Target, FCP1 homology domain-containing protein from a viral metagenome: MEAIVRSKHTGMTIYVDVDRTLCTFKHVNGRKTAIPNRDVIARVNKLYDDGNTIVIYTARGRTNGKGYKELTERQLEEWGVLYHSIDYDKPLWDLLIDDKVINVYHWMQGMELPDVNMETPNASQEL

Starting binder, a 77-residue minibinder: GIEVEVTMYARDANGNTTRTAPEEYDVDSDEFEDAIERVKEAERNAEDVYVFLKPGEGLILAEDAEDLEEMARELRQ

The two are predicted to dock like this:
């Protein structure tokens, strides 16, 4: 088996959103209800099992009233998500432009995770 | 009617949160109405109260008794 696979996707700290990432939404009896995205959850759990630190990263602390922490923890438990901690301080933004990011729908469609351990070009290949 | 699992969280003035055991109710039952009344009583006595409902799949947060009554009405349709 290729050592490159092990070296690229282990030992990282990975932030994972909840809404529209680990779950989708549908209306149940007039209420917007989070439905787990089993494909994404399985992918995140594999990253956890591969030795990465998984931090759940959610703006729920900015948009919800009371009970959102308990809701989030219960949902993650029921959905079987493996994680190390939850960060509720995700800012509200409409769009993020960044180099260490993957759109979850592109990931589901086969896009590979970026190699975030490459901080500079490999100068030895040039020599 | 529809069966729902209900869990209530109540936070006291010291910040301690207690959680009731999950209980299942038929939304059309008198027992469910009694559960709603217990939430209203808890609201009067606790610093903060909120309720989780599970009508099959999905977990729904009612932030207060008024929200719970609205959800109950919707579930009974």
């Amino acid at each position: 088996m290729e050592a490159i696979v092990r070296s690229k996707h282990t030992g990282m700290t990975i932030y994972v959103d909840v809404d529209r990432t680990l779950c989708t939404f549908k209306h149940v009896n007039g209420r917007k209800t989070a439905i787990p995205n089993r494909d994404v959850i399985a992918r995140v759990n594999k990253l956890y099992d591969d030795g990465n630190t998984i931090v759940i990263y959610t703006a729920r602390g900015r948009t919800n009233g009371k009970g959102y922490k308990e809701l989030t923890e219960r949902q993650l438990e029921e959905w079987g998500v493996l994680y190390h901690s939850i960060d509720y301080d995700k800012p509200l933004w409409d769009l993020l432009i960044d180099d260490k990011v993957i759109n979850v729908y592109h990931w589901m469609q086969g896009m590979e995770l970026p190699d975030v351990n490459m901080e500079t070009p490999n100068a030895s290949q040039e020599l | 009617g529809i069966e729902v699992e209900v869990t209530m969280y109540a936070r006291d003035a010291n910040g301690n949160t207690t959680r009731t055991a999950p209980e299942e109710y038929d939304v059309d039952s008198d027992e469910f109405e009694d559960a709603i009344e217990r939430v209203k009583e808890a609201e009067r006595n606790a610093e903060d109260v909120y309720v989780f409902l599970k009508p099959g799949e999905g977990l729904i947060l009612a932030e207060d008794a008024e929200d719970l009554e609205e959800m109950a009405r919707e579930l009974r349709q």

The target site combines a helix carrying Tyr68, Glu70, Leu71, Arg74, Gln75 and Glu78, a strand with Arg31, Lys32, Thr33 and Ile35, and loops holding Asn29, Gly30, Gly65, Lys66 and Gly67. It is a charged surface with both signs present and a small nonpolar patch at Leu71. Everything below, structures and binding outcomes alike, is computed; nothing has been measured. The starting binder has no reliable modelled placement on this site, so its contacts are unknown. Each variant is compared with the parent, meaning the best design so far.

## Variant 1

Bottom line on Y9F/I60E/D64E/D67E: predicted poorer binding, so the parent stays. Tyr9 is on the binder's strand 1, Ile60 on strand 5, Asp64 in a loop and Asp67 on helix 2. Y9F removes a hydroxyl, I60E swaps a nonpolar side chain for an acid, and the other two lengthen acids. Neither design has a dependable pose, so contacts cannot explain the drop or say which change matters.

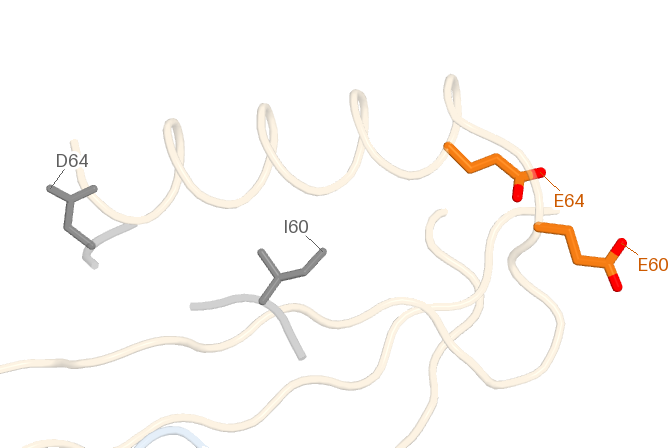
I60E and D64E with the old side chains in gray and the new ones in orange, the old binder laid onto the new pose; no target residue, which would be blue, is close enough to be drawn. Here and below, any dashes link polar atoms that lie close in one sampled model; some don't hold up in repeat predictions, and the text doesn't count them.

## Variant 2

Computed for E5F/V49D/E63Y/E74K: predicted weaker binding to the target, and the parent is kept. Glu5 (strand 1), Glu63 (loop) and Glu74 (helix 2) all lose an acid, while Val49 (strand 4) gains one. Together they shift the binder's charge considerably, but with no trustworthy placement before or after, the cause stays open.

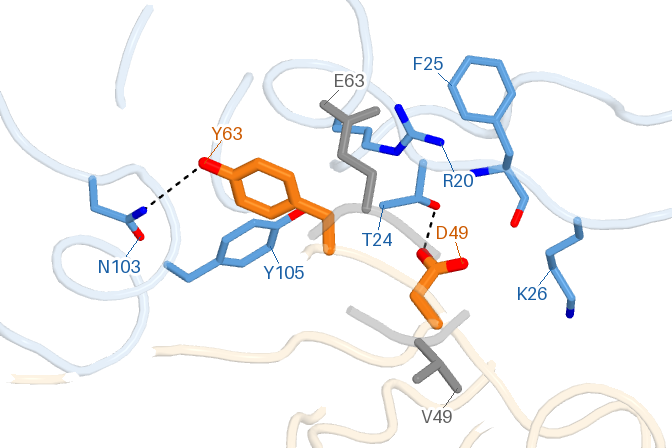
E63Y and V49D, the old binder laid onto the new pose, with target residues Arg20, Thr24, Phe25, Lys26, Asn103 and Tyr105.

## Variant 3

Binder with Y9N/G58Q/L61D — predicted to be a weaker hit than the parent, which remains in place. Tyr9 (strand 1) gives up its aromatic ring, Gly58 (loop) gains a side chain, and Leu61 (strand 5) becomes charged. All three alter size or polarity sharply, yet the models fix no contacts that would link any of them to the result.

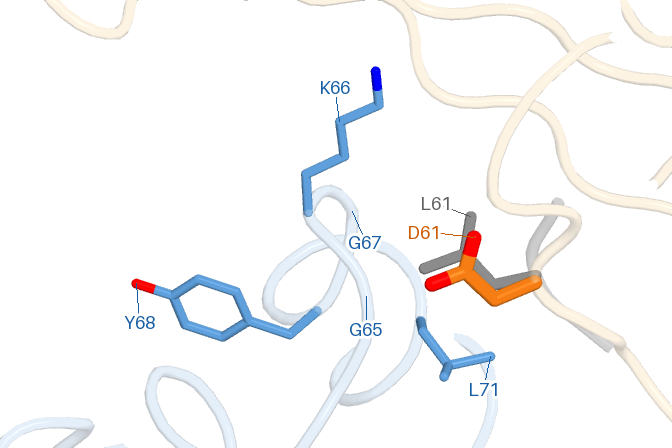
L61D, with target residues Gly65, Lys66, Gly67, Tyr68 and Leu71.

## Variant 4

Bottom line on V49D/Y50N/F52H/E63Q: predicted poorer binding, and nothing is carried forward. Positions 49, 50 and 52 share strand 4; Glu63 is in a loop. The strand becomes more polar and the loop loses a negative charge. The binder still has no settled position on the target, so the contacts offer no explanation.

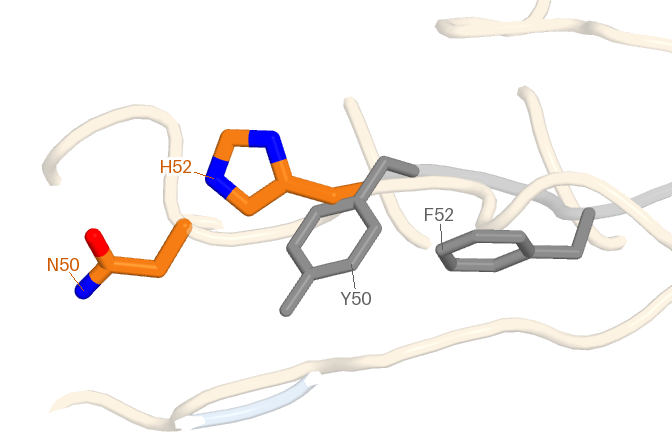
Y50N and F52H, the old binder laid onto the new pose; no target residue is close enough to be drawn.

## Variant 5

Computed for Y50R/G58Q/L75Y: predicted weaker binding to the target, leaving the parent unchanged. Tyr50 on strand 4 becomes a long, positively charged arginine, Gly58 in the loop again becomes glutamine, and Leu75 on helix 2 becomes a bulkier aromatic. The pose is uncertain on both sides of the comparison, so the effects cannot be separated.

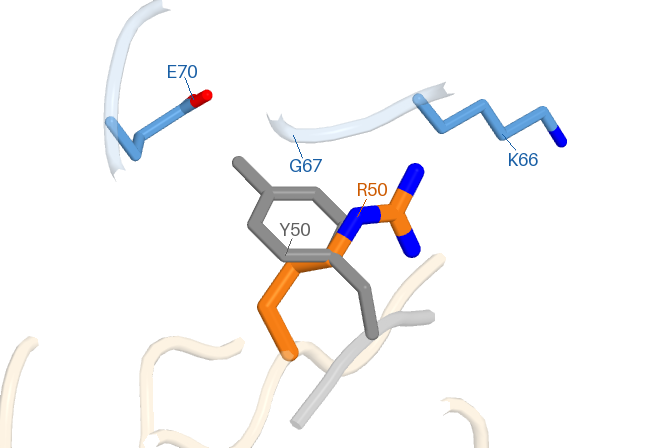
Y50R, with target residues Lys66, Gly67 and Glu70.

## Variant 6

Binder with V49F/Y50F/G58D — predicted to be a comparable hit to the parent, which is retained. On strand 4, Val49 grows into an aromatic and Tyr50 loses only its hydroxyl; in the loop, Gly58 becomes an acid. Whether these changes are individually neutral or offset one another is unknown, since no contacts are modelled with confidence.

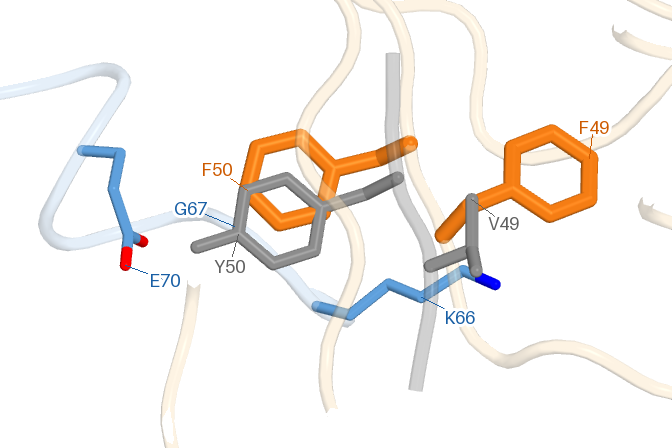
Y50F and V49F, with target residues Lys66, Gly67 and Glu70.

## Variant 7

Bottom line on Y50H/F52I/E74D: predicted much improved binding, and this variant becomes the parent. It also has a confident modelled pose. His50 (strand 4) rests against the target's Gly67 and hydrogen-bonds to its Glu70. Ile52, on the same strand, covers Glu70, Leu71 and Arg74. Asp74 (helix 2) lies against the target's Arg31 and forms a salt bridge with it. The likely reason is a combination of nonpolar contact at Leu71 and matched polar partners around it, though the three changes arrive together and none can take the credit alone.

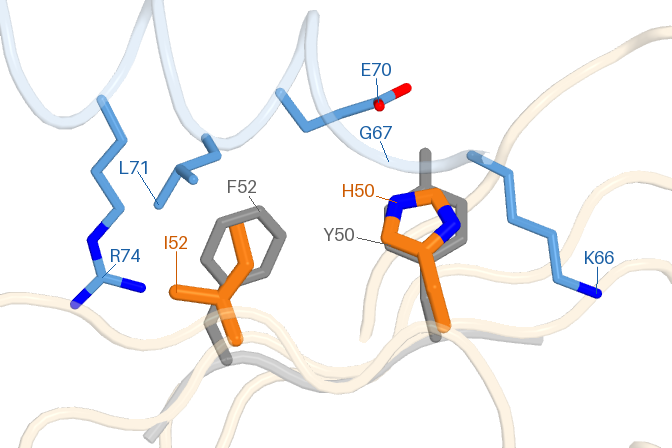
F52I and Y50H, with target residues Lys66, Gly67, Glu70, Leu71 and Arg74.

## Variant 8

Computed for T7Q/I52R/P55L: predicted far weaker binding to the target, so the parent holds. In the parent, Thr7 (strand 1) hydrogen-bonds to the target's Arg74, Ile52 (strand 4) covers Glu70, Leu71 and Arg74, and Pro55 (loop) makes slight contact with Asn29. The variant loses its confident pose. One plausible contributor is I52R, which places a positive charge near the target's own Arg74 and removes nonpolar cover from Leu71.

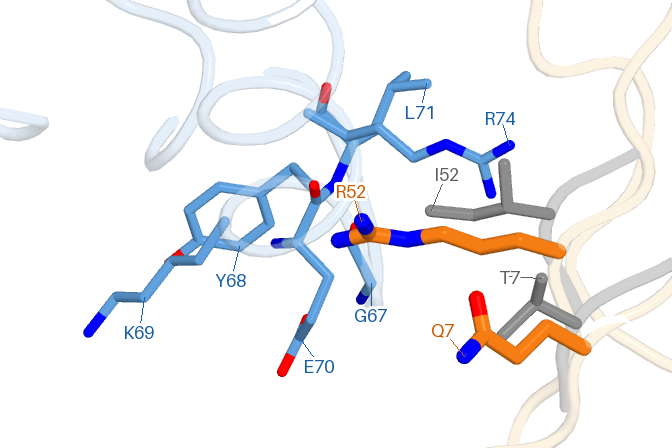
I52R and T7Q, the variant laid onto the earlier design's pose, with target residues Gly67, Tyr68, Lys69, Glu70, Leu71 and Arg74.

## Variant 9

Binder with I2V/I60V/L61M/E70A — predicted to be a far weaker hit than the parent, which stays. Ile60 (strand 5) lies against the target's Arg31; the smaller Val60 only grazes Arg31 and Thr33. Next to it, Met61 keeps Gly67 but trades Leu71 for Lys66. Val2, near the start of the chain, loses a slight contact with Asn29, while Ala70 on helix 2 still touches Arg31 lightly. Elsewhere, His50 loses its hydrogen bond to the target's Glu70, and Asp74 loses its contact and salt bridge with Arg31. Reduced side-chain bulk at position 60 may contribute, but the losses are spread too widely to assign.

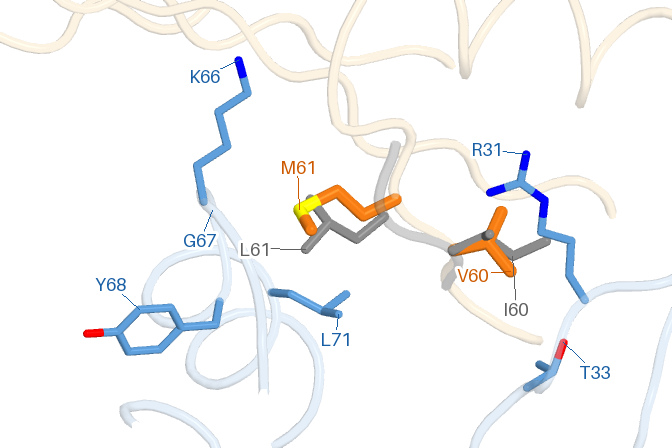
L61M and I60V, with target residues Arg31, Thr33, Lys66, Gly67, Tyr68 and Leu71.

## Variant 10

Bottom line on Y9D/I52N/I60N: predicted far poorer binding, and the parent is kept. The parent's Tyr9 (strand 1) lies against the target's Glu70, Ile52 (strand 4) covers Glu70, Leu71 and Arg74, and Ile60 (strand 5) covers Arg31. With these changes the confident pose disappears. A reasonable inference is that three polar replacements strip away too much nonpolar surface; Asp9 would also bring a negative charge toward the target's Glu70.

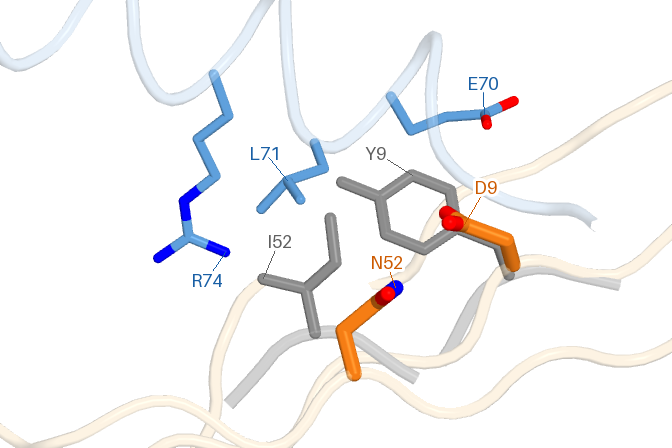
I52N and Y9D, the variant laid onto the earlier design's pose, with target residues Glu70, Leu71 and Arg74.

## Variant 11

Computed for I2F/L59M/E70K: predicted far weaker binding to the target, with no change of parent. Met59 (strand 5) keeps all of Leu59's partners: Leu71, Arg74, Gln75 and Glu78. Phe2 loses the slight touch on Asn29. On helix 2, Lys70 puts a positive charge near the target's Arg31, and neighboring Asp74 no longer lies against that arginine. Charge repulsion at Arg31 is a likely contributor, though not an isolated one.

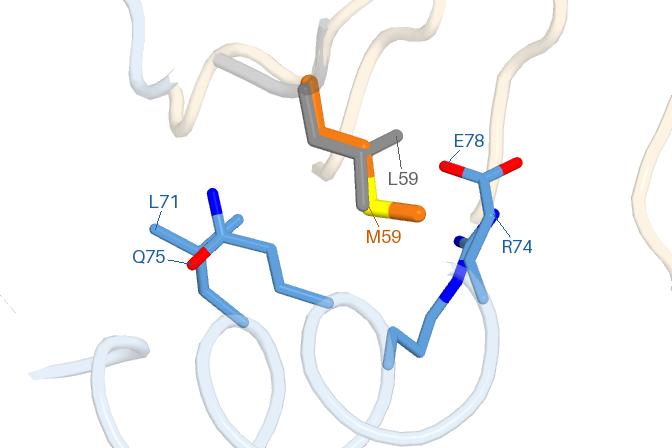
L59M, with target residues Leu71, Arg74, Gln75 and Glu78.

## Variant 12

Binder with T17N/I52F/E70D/D74W — predicted to be a far weaker hit than the parent, which carries on. Thr17 (strand 2) only brushes the target's Glu70, and the binder's Glu70 (helix 2) only brushes Arg31. Ile52 and Asp74 do more, covering the Leu71 patch and pairing with Arg31. The variant has no dependable placement. D74W removes the acid that pairs with Arg31, which may matter, but I52F changes a major contact at the same time.

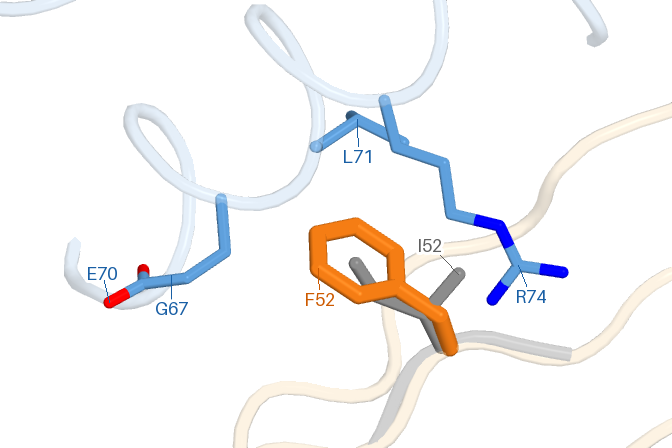
I52F, the variant laid onto the earlier design's pose, with target residues Gly67, Glu70, Leu71 and Arg74.

## Variant 13

Bottom line on L59Q/D64E/E70Q/L75I: predicted far poorer binding, so the parent survives. Leu59 (strand 5) spans Leu71, Arg74, Gln75 and Glu78 on the target helix. Leu75 (helix 2) lies against Asn29, while Asp64 (loop) and the binder's Glu70 make only light contacts with Lys66 and Arg31. The confident pose is lost. Replacing broad nonpolar cover with polar glutamine at position 59 is a plausible cause, though unproven among four changes.

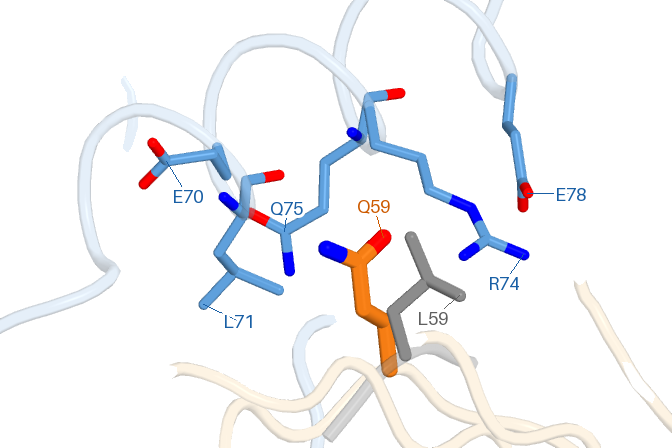
L59Q, the variant laid onto the earlier design's pose, with target residues Glu70, Leu71, Arg74, Gln75 and Glu78.

## Variant 14

Computed for T17I/R44K/E47P/D48E: predicted tighter binding to the target, and this variant becomes the new parent. Ile17 (strand 2) now lies firmly against the target's Glu70, where Thr17 only brushed it. Pro47 (loop) gains a light touch on Lys66. Lys44 (helix 1), like Arg44, has no steady contact. Glu48 (strand 4) still lies against Lys66 but loses Asp48's salt bridge and sits near the like-charged Glu70 of the target. Meanwhile the binder's unchanged Arg11 gains a salt bridge with that Glu70. Added nonpolar bulk at position 17 may help, but the gain belongs to the set.

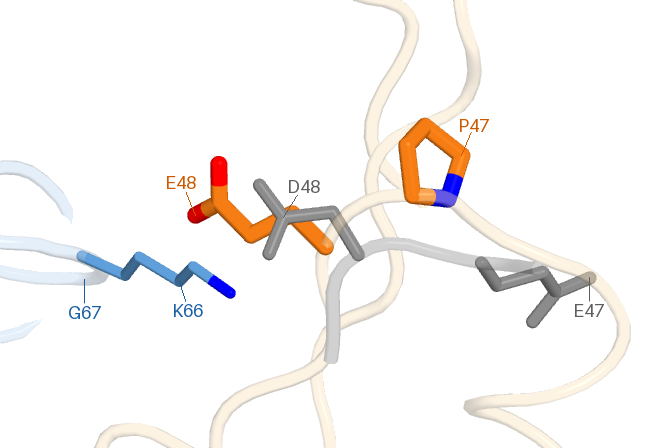
D48E and E47P, with target residues Lys66 and Gly67.

## Variant 15

Binder with D34A/E37A/G58P — predicted to be a far weaker hit than the parent, which is unchanged. Asp34 and Glu37 are on helix 1 and make no steady target contact; Gly58, in the loop before strand 5, grazes Thr33. The variant loses its confident pose. Proline is more rigid than glycine and could disturb this loop, but the contacts do not show whether that is the cause.

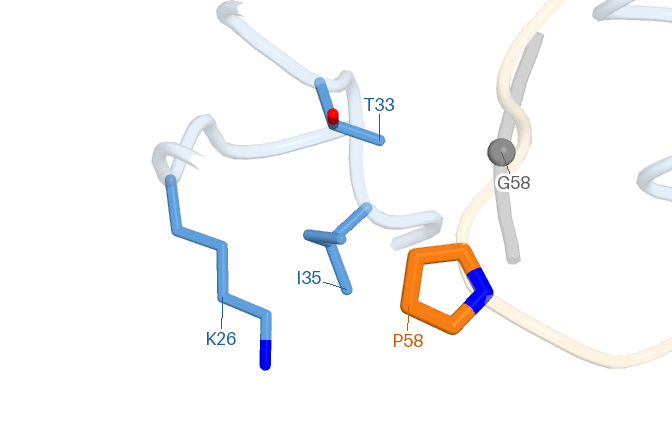
G58P, with target residues Lys26, Thr33 and Ile35.

## Variant 16

Bottom line on P55N/I60D/D74Q: predicted far poorer binding, and the parent remains. Asp60 (strand 5) still lies against the target's Arg31 and even gains a salt bridge with it. Gln74 (helix 2), however, loses both the contact and the salt bridge that Asp74 made with the same arginine, and Asn55 (loop) loses a light touch on Asn29. Apparently, an acid at position 60 does not make up for the other losses.

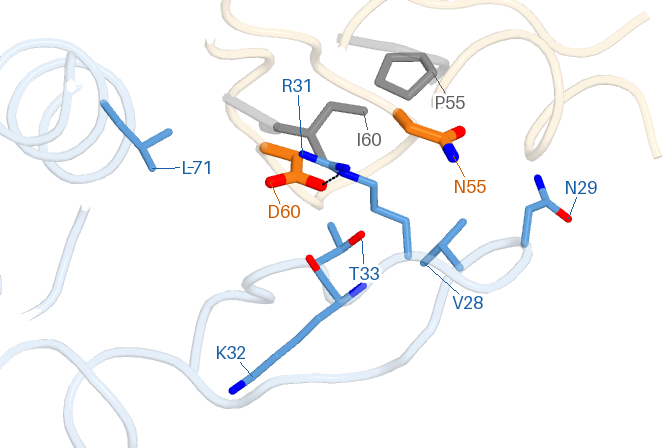
I60D and P55N, with target residues Val28, Asn29, Arg31, Lys32, Thr33 and Leu71.

## Variant 17

Computed for E63D/E70L/L75M: predicted weaker binding to the target, so nothing is adopted. Glu63 (loop) lies against Gly65 and Lys66; the shorter Asp63 only grazes Lys66. On helix 2, Leu70 keeps the light touch on Arg31 and Met75 keeps Asn29. Glu48 also moves out of its like-charge proximity to the target's Glu70, which ought not to hurt. The shorter reach at position 63 is the clearest contact loss, but not a proven cause.

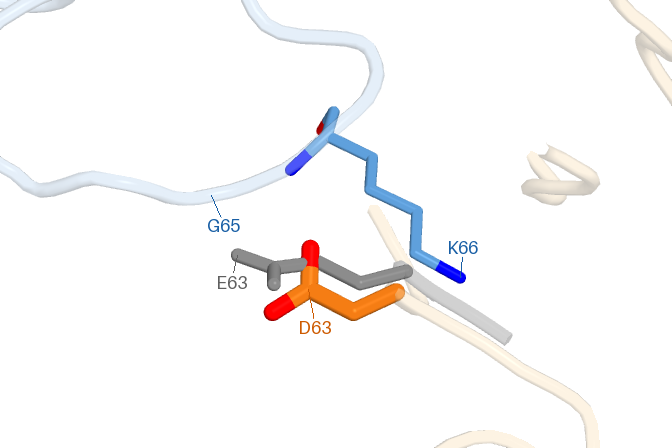
E63D, with target residues Gly65 and Lys66.

## Variant 18

Binder with I17V/H50A/E70K/D74Y — predicted to be a far weaker hit than the parent, which stays. Val17 (strand 2) only brushes the target's Glu70. Ala50 (strand 4) loses His50's hydrogen bond to that residue and barely reaches Gly67. On helix 2, Lys70 still touches Arg31 lightly, while Tyr74 abandons Arg31 for Asn29 and Gly30. Losing polar partners for both Glu70 and Arg31 is a likely shared cause.

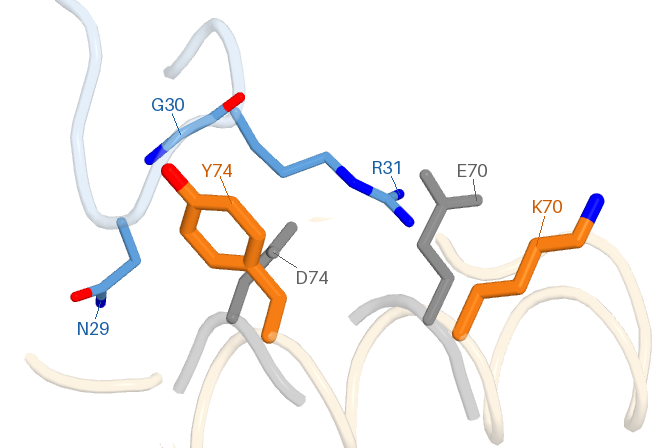
D74Y and E70K, with target residues Asn29, Gly30 and Arg31.

## Variant 19

Bottom line on I17T/I52R/G58L: predicted far poorer binding, and the parent is retained. Ile17 covers the target's Glu70, Ile52 covers Glu70 and Leu71, and Gly58 grazes Thr33. None of these contacts survives with confidence. Arginine at position 52 again replaces nonpolar cover with a positive charge, a plausible contributor alongside the smaller, more polar Thr17 and the bulkier Leu58.

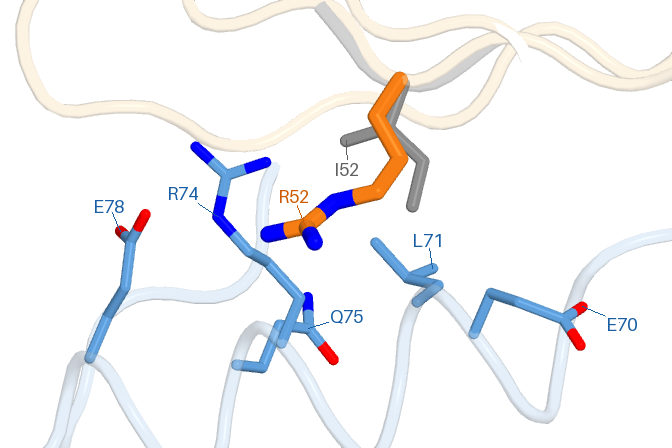
I52R, the variant laid onto the earlier design's pose, with target residues Glu70, Leu71, Arg74, Gln75 and Glu78.

## The best design

The best predicted binder is variant 14, which carries T17I/R44K/E47P/D48E/Y50H/F52I/E74D relative to the start and is predicted to bind far better than it: GIEVEVTMYARDANGNITRTAPEEYDVDSDEFEDAIERVKEAEKNAPEVHVILKPGEGLILAEDAEDLEEMARDLRQ

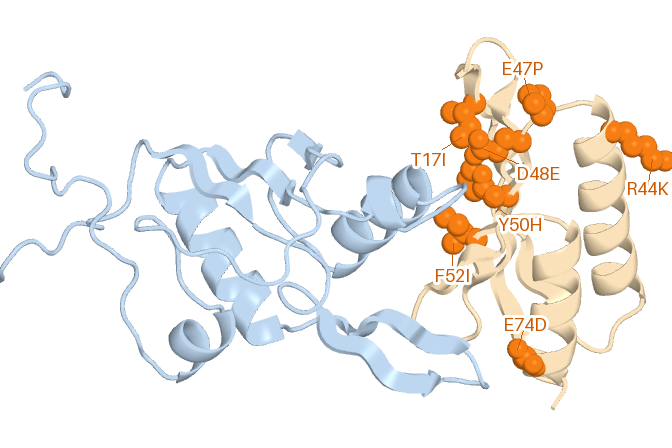
The whole final complex, target in pale blue and binder in pale orange, with the side chains that differ from the start shown as orange spheres.

## What this target wants from a binder

The predictions favor a nonpolar core against the target helix. Leu59 reaches across Leu71, Arg74, Gln75 and Glu78, with Ile52 and Leu61 also meeting Leu71. Arginine, asparagine and phenylalanine at position 52 all coincide with a lost pose, always alongside other changes. Isoleucine at position 17 looks better than threonine or valine against the target's Glu70, with the same caveat.

Around that core, charges need partners. The target's Arg31 favors acids on helix 2: Asp74 and Asp67 both pair with it in the final model, and every replacement of Asp74 accompanies a much weaker prediction. Ile60 adds nonpolar cover there, and an acid in its place does not rescue a binder lacking Asp74. The target's Glu70 is served by His50 and Arg11, its Arg74 by Glu5, and its Glu78 by Lys54. Near Lys66, a glutamate at position 63 is favored over the shorter aspartate.

What to avoid is positive charge facing Arg31 or Arg74, polar substitutions in the nonpolar core, and side chains at Gly58, where only aspartate, tested before a confident pose existed, came without a predicted loss. Because changes were always made in groups, these are preferences to test singly, not settled rules.